Mutating a minibinder against an anti-sigma factor antagonist

The target is an anti-sigma factor antagonist from a Leptospiraceae bacterium.

Target sequence: MSDSSLSIQKQESGGVTIVKVAGKLDAKTAPGLNNELKGLIAVGKVKLVIDMSGVSYIASAGVGTLKANLVAAKKASGDLRLAGLTSEVRDVLDVLGFTKLFVVTPSVADAMNGL

Starting binder: SEEIRAEFDRLLAELVRLHAERPERFSPRQRRLLRRIQSPSFREDFDDEAYRAVSRWMRRTIEAAQ

Folding the sequences together gives this model.
Amino acid sequence: MSDSSLSIQKQESGGVTIVKVAGKLDAKTAPGLNNELKGLIAVGKVKLVIDMSGVSYIASAGVGTLKANLVAAKKASGDLRLAGLTSEVRDVLDVLGFTKLFVVTPSVADAMNGL
Amino acid sequence: SEEIRAEFDRLLAELVRLHAERPERFSPRQRRLLRRIQSPSFREDFDDEAYRAVSRWMRRTIEAAQ
Repeated sequence: MSDSSLSIQKQESGGVTIVKVAGKLDAKTAPGLNNELKGLIAVGKVKLVIDMSGVSYIASAGVGTLKANLVAAKKASGDLRLAGLTSEVRDVLDVLGFTKLFVVTPSVADAMNGL
Repeated sequence: SEEIRAEFDRLLAELVRLHAERPERFSPRQRRLLRRIQSPSFREDFDDEAYRAVSRWMRRTIEAAQ
């Protein structure tokens, strides 16, 4: 039974779109995040920082969503960076072998450097 | 593929057994990850690469704990 929920808040700062995500990022919630990220990229917002500090749980569908949108952003000469991972979320990315694909930083401000 | 999933299942069963027999050989991080890997909802949308990546982690963990 699902108490899975995810909130997504977006803001713009200096040409970078910051996507703050909170809750559980799993097969039930990943499609909503995917729609938001694809929509941003489709309108040319391809410099993305995902603030993951509120993400308490991630499953492979969530990681897959992040990877797919990283690929799309990079194809459009942008990037998708991850900020504020909890240790549990970081562990999942490490085990799945995805940490090296992303710029991962402790904070949103750090992730914005060089974008 | 069926072979990749079968290998995953075999490794998971071995790791669960080893953890039950020798819990002192596992760090808190390894125990948390093992609990996550056991959850069907965690693996719900695994592709072959995810199964291989987690299988590699499990293999290394079994070796380190023996």

Every structure and every change in binding described here is computed, not measured.

1. The starting binder is the first template. Its R36 contacts target Y57 and forms a salt bridge with E88, while its E44 and A53 touch target A27 and L96. Does R36N+E44R+A53I favour or disfavour binding? It is predicted to disfavour binding strongly. No reliable pose emerges, so contacts cannot show which mutation is responsible.

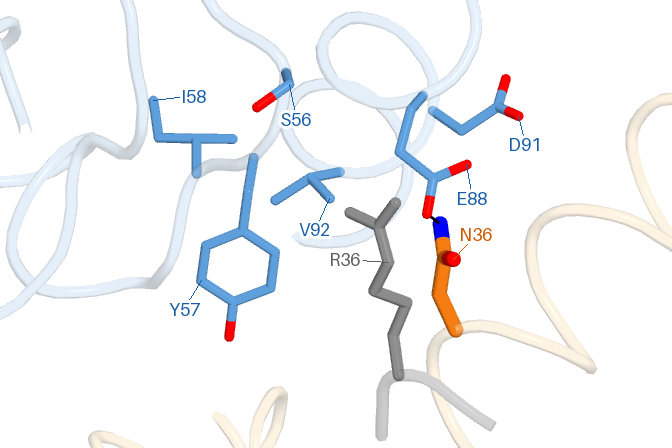
R36N, with the old side chain gray, the new one orange, and target residues including Y57 and E88 blue. These views use one predicted model apiece and draw its polar contacts as dashes; the description keeps to bonds found in a majority of the models.

2. How does R36I+A53S fare, replacing the same arginine and alanine? It fares better in the prediction and becomes the template. I36 packs against target E88 and V92, S53 keeps target L96, and binder R32 gains target E88. Nonpolar contact with V92 may repay the lost salt bridge, though neither mutation is tested alone.

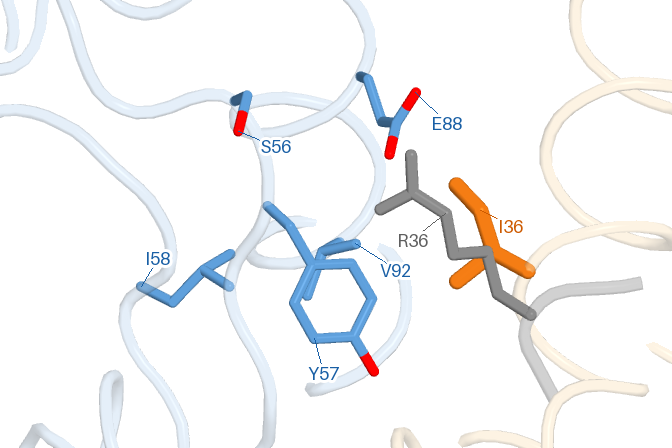
R36I beside target Y57, E88 and V92.

3. Binder R29 pairs with target D91 and D94, F42 touches target A59, V92 and L96, and F46 touches target S60 and L96. Does R29M+F42I+F46Q improve affinity? No, predicted affinity drops. The binder shifts, bringing I42 and Q46 against target F98, and positions 29 and 32 lose their salt bridges, a plausible part of the cost.

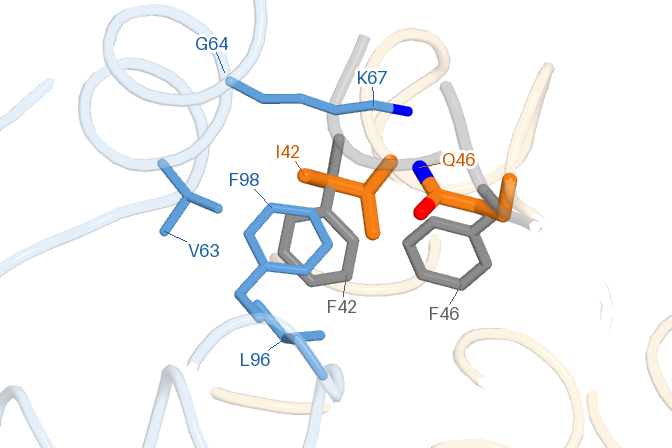
F42I+F46Q near target V63 and F98, with the old binder overlaid on the new pose.

4. Binder I36 rests on target E88 and V92. Would I36P be a step backward? Yes, modelled binding worsens sharply. P36 only grazes target Y57. Proline gives up the packing and, lacking a backbone NH, probably distorts helix 2.

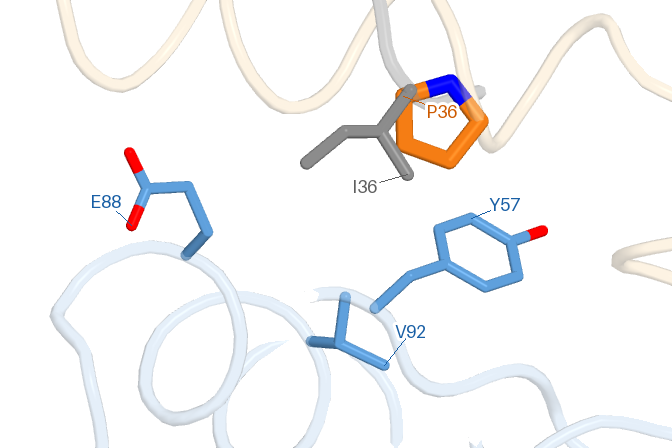
I36P beside target Y57, E88 and V92.

5. Binder F42 covers target A59, V92 and L96, E44 touches target A27, and A50 brushes target L96. Is F42H+E44M+A50G stronger or weaker than the template? Much weaker, by prediction, with no dependable pose. Polar histidine may suit that greasy patch poorly, and glycine may loosen helix 4.

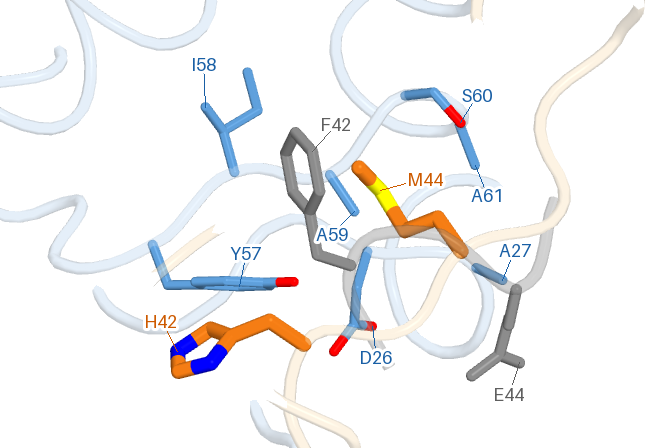
F42H+E44M overlaid on the earlier pose, near target A27, A59 and S60.

6. Binder Q38 makes no lasting contact, A50 brushes target L96, and V54 touches target V95. Does Q38A+A50Q+V54T enhance binding? Yes, it enhances predicted binding and becomes the template. Q50 reaches target L96 and F98, while T54 keeps target V95. Hydrogen bonds appear from the binder's D45 backbone to target S60 and from S53 to the target's G97 backbone. Glutamine's longer reach may help, but the credit cannot be divided.

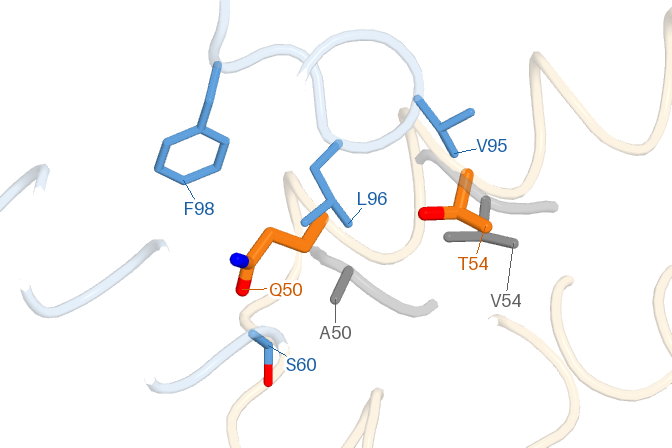
A50Q+V54T beside target V95, L96 and F98.

7. Binder E44 skims target A27 and S60, and loop residue F46 lies against target S60 and L96. Does E44A+F46L favour or disfavour binding? It strongly disfavours computed binding. A44 has no stable partner, and L46 meets target F98 in a shifted pose. Binder R29 and L33 stop packing against target D91, which may contribute.

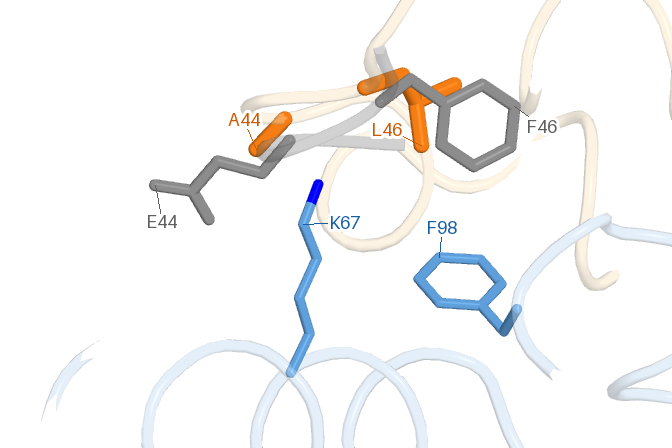
E44A+F46L with target K67 and F98, the old binder overlaid on the new pose.

8. Binder S53 touches target L96 and hydrogen-bonds to the backbone of V95 and G97. How does S53Y fare? Far worse, the prediction says. Y53 lies against target L96 and G97 without those bonds, and binder I36 loses target V92. A small hydroxyl side chain seems to fit where a ring cannot.

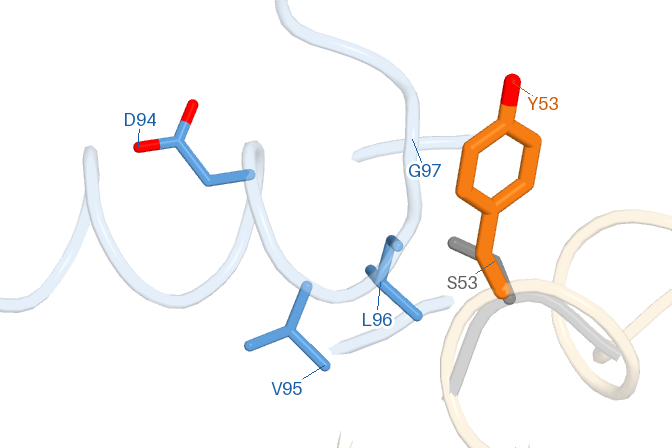
S53Y beside target V95, L96 and G97.

9. Binder I36 contacts target Y57 and V92. R32 grazes target E88, I37 target V95, and E44 target A27 and S60. Does R32Y+I36V+I37F+E44P improve affinity? No, expected affinity drops steeply. Y32 and F37 add packing, but the pose moves and binder F42 and D45 lose backbone hydrogen bonds to target S60. Proline in helix 3 is one suspect.

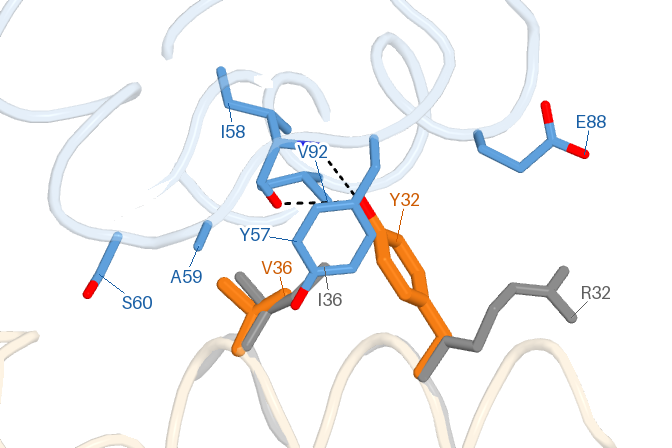
R32Y+I36V near target Y57, E88 and V92, with the old binder overlaid on the new pose.

10. Binder Q50 packs against target L96 and F98, while I37 and E44 make only glancing contacts. Would I37L+E44K+Q50F be a step backward? Yes, predicted binding worsens greatly. F50 keeps only target L96, and binder L33, I36 and F42 each lose some packing, suggesting a poorer fit across the interface.

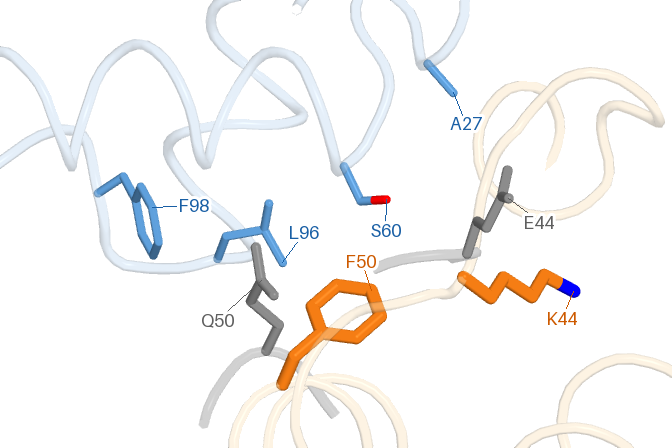
E44K+Q50F with target S60, L96 and F98.

11. Binder F46 sits against target S60 and L96. Is F46M stronger or weaker than the template? Stronger, as modelled, and it becomes the template. M46 touches only target S60, which now hydrogen-bonds with binder Q50 and the E44 backbone, giving up the D45 backbone. Flexible methionine probably lets its neighbours settle around that serine.

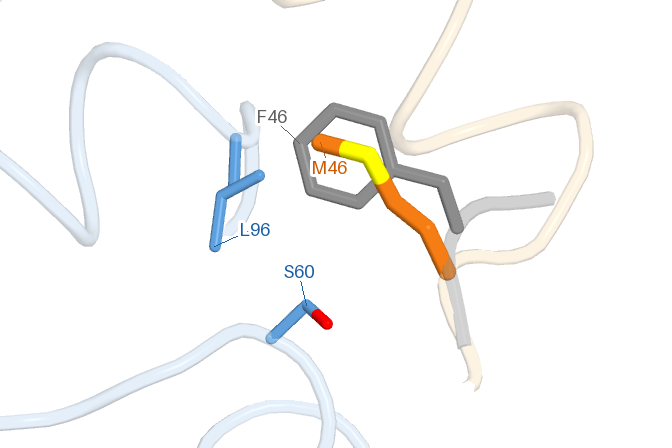
F46M beside target S60 and L96.

12. Binder L33 touches target D91 and V95, S53 bonds to the target backbone, and W57 covers target V95. Does L33K+S53T+W57I enhance binding? No, it greatly reduces computed binding. K33 gains a salt bridge to target D94 and I57 keeps target V95, but T53 lacks serine's hydrogen bonds. That echoes S53Y and may outweigh the new charge pair.

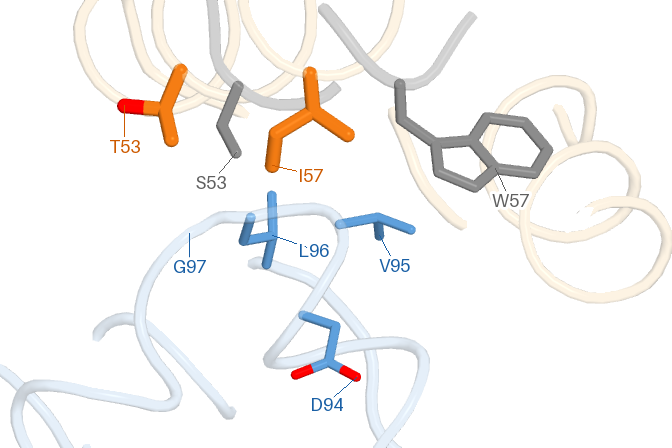
S53T+W57I beside target V95, L96 and G97.

13. Binder R32 pairs with target D91, and L33 touches target D91 and V95. F42 covers target A59, V92 and L96, E44 touches target A27, and both backbones bond to target S60. Does R32H+L33F+F42Y+E44R favour or disfavour binding? It heavily disfavours predicted binding. In a shifted pose, H32 meets target Y57, F33 adds target V92, Y42 meets target L96 and F98, and R44 has no steady partner. Losing the bonds around target S60 likely matters.

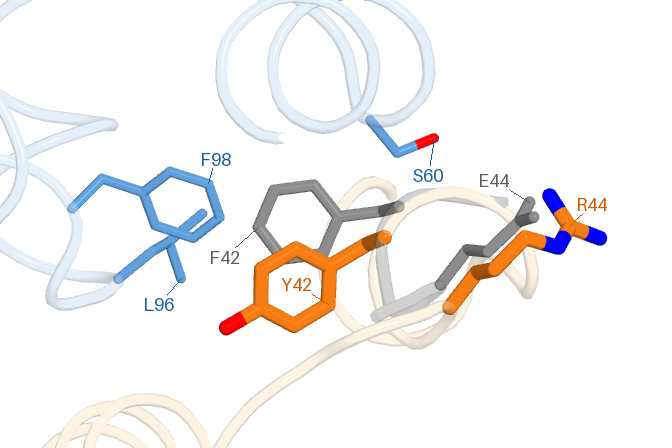
F42Y+E44R with target S60, L96 and F98, the old binder overlaid on the new pose.

14. Binder S39 and M58 have no lasting contacts, F42 holds target A59, S60, V92 and L96, and W57 touches target V95. How does S39D+F42L+W57F+M58L fare? It is predicted to fare better and becomes the template. The pose shifts: D39 hydrogen-bonds to target S60, L42 packs against target S60, L96 and F98, F57 keeps target V95, and L58 stays out of contact. A fresh bond to S60 may make this shift worthwhile, though no mutation is isolated.

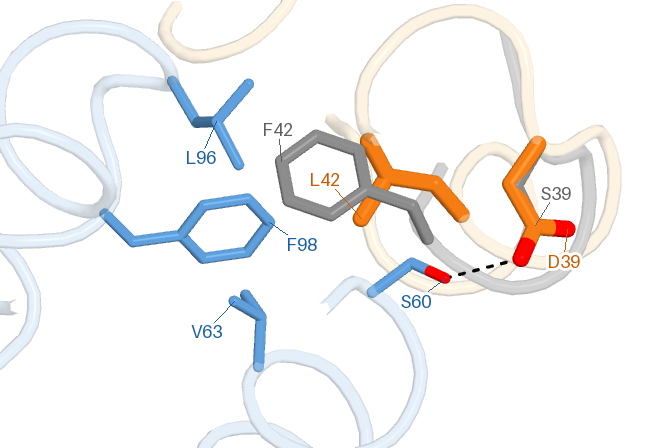
S39D+F42L near target S60, L96 and F98, with the old binder overlaid on the new pose.

15. Binder R29 pairs with target D91, while Q50 touches target G97 and F98 and bonds to the G97 backbone. Does R29I+Q50S improve affinity? No, modelled affinity falls a long way. I29 loses contact, and the shorter S50 bonds to the target's L96 backbone instead. The missing salt bridge and reduced reach could both contribute.

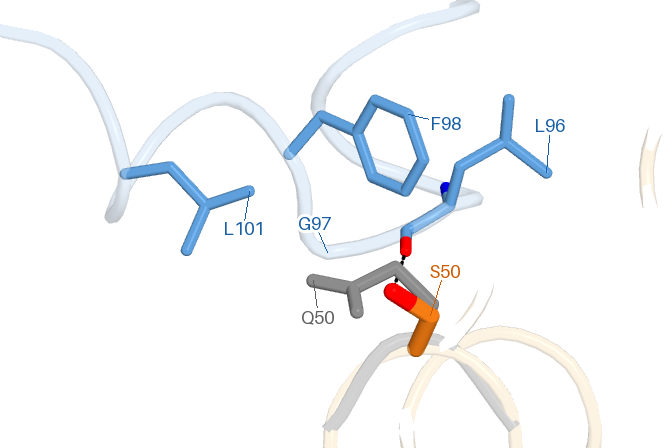
Q50S beside target L96, G97 and F98.

16. Binder D39 bonds to target S60, which S41 skims. S53 bonds to the backbone of target D94, V95 and G97, and F57 touches target V95. Would D39Y+S41L+S53Y+F57Y be a step backward? Yes, expected binding worsens severely. L41 loses contact, and the tyrosines all touch the target, but the hydrogen bonds at 39 and 53 vanish. Bulk appears a poor substitute for them.

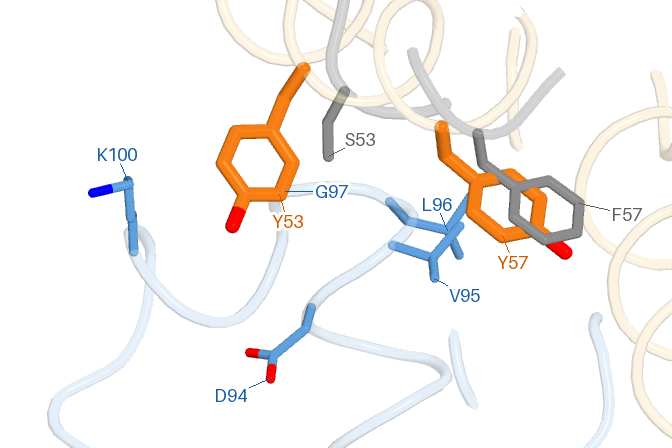
S53Y+F57Y beside target D94, V95, G97 and K100.

17. Binder D45 lies against target G64 and F98, its backbone bonded to target K67. Y51 has no steady contact, and T54 grazes target V95 and L96. Is D45G+Y51R+T54V stronger or weaker than the template? Weaker, by prediction. V54 packs against target L96 and R51 stays unengaged, but G45 keeps only its backbone bond and binder Q50 leaves target G97 for K67. Those losses probably outweigh the gain.

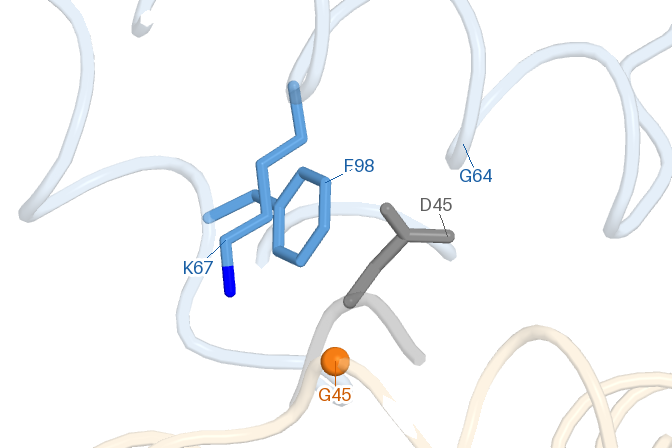
D45G beside target G64, K67 and F98.

18. Binder Q50 bonds to the target's G97 backbone and touches F98. Does Q50E enhance binding? No, it reduces predicted binding. E50 keeps target F98 and forms a salt bridge with K67, but loses G97, and binder I37 and D45 lose packing. Glutamate lacks glutamine's hydrogen-bond donor, which this backbone site seems to need.

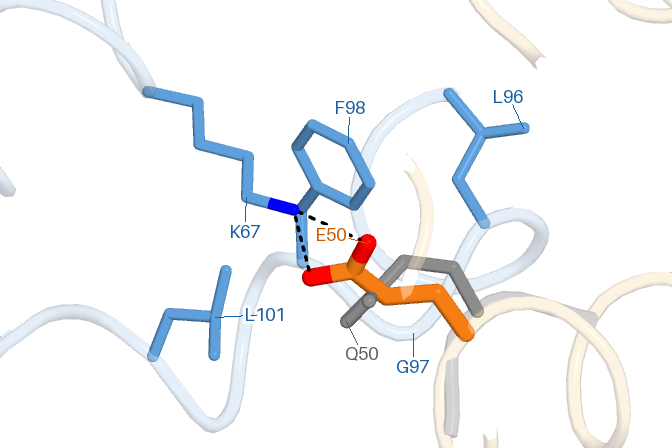
Q50E beside target K67, G97 and F98.

The best binder is design 14, predicted to bind far better than the start. It carries R36I+Q38A+S39D+F42L+F46M+A50Q+A53S+V54T+W57F+M58L.

Final sequence: SEEIRAEFDRLLAELVRLHAERPERFSPRQRRLLRIIADPSLREDMDDEQYRSTSRFLRRTIEAAQ

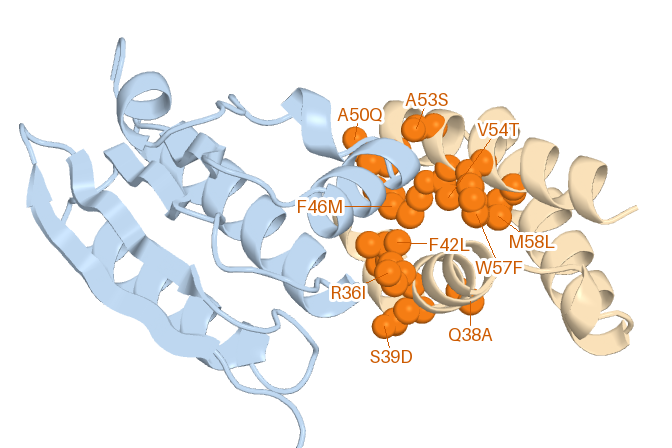
The final complex, with the target pale blue, the binder pale orange and side chains that differ from the start as orange spheres.

The predictions favour a nonpolar binder surface over target V92, V95, L96 and F98, supplied by binder L33, I36, I37, L42 and F57. Around it they favour polar side chains of suitable length: a small serine at 53 and a neutral glutamine at 50 for the target backbone between D94 and G97, and aspartate at 39 for target S60. Binder D45 packs against target G64 and F98, while binder R29, R32 and E49 pair with target D91, E88 and K100, respectively.

Single mutations support serine over tyrosine at 53, glutamine over glutamate at 50, methionine over phenylalanine at 46, and isoleucine over proline at 36. The other preferences rest on grouped mutations or contacts alone and are less certain. The predictions discourage proline in the contacting helices, bulk at 53, and giving up hydrogen bonds to the target backbone for extra packing or a new salt bridge.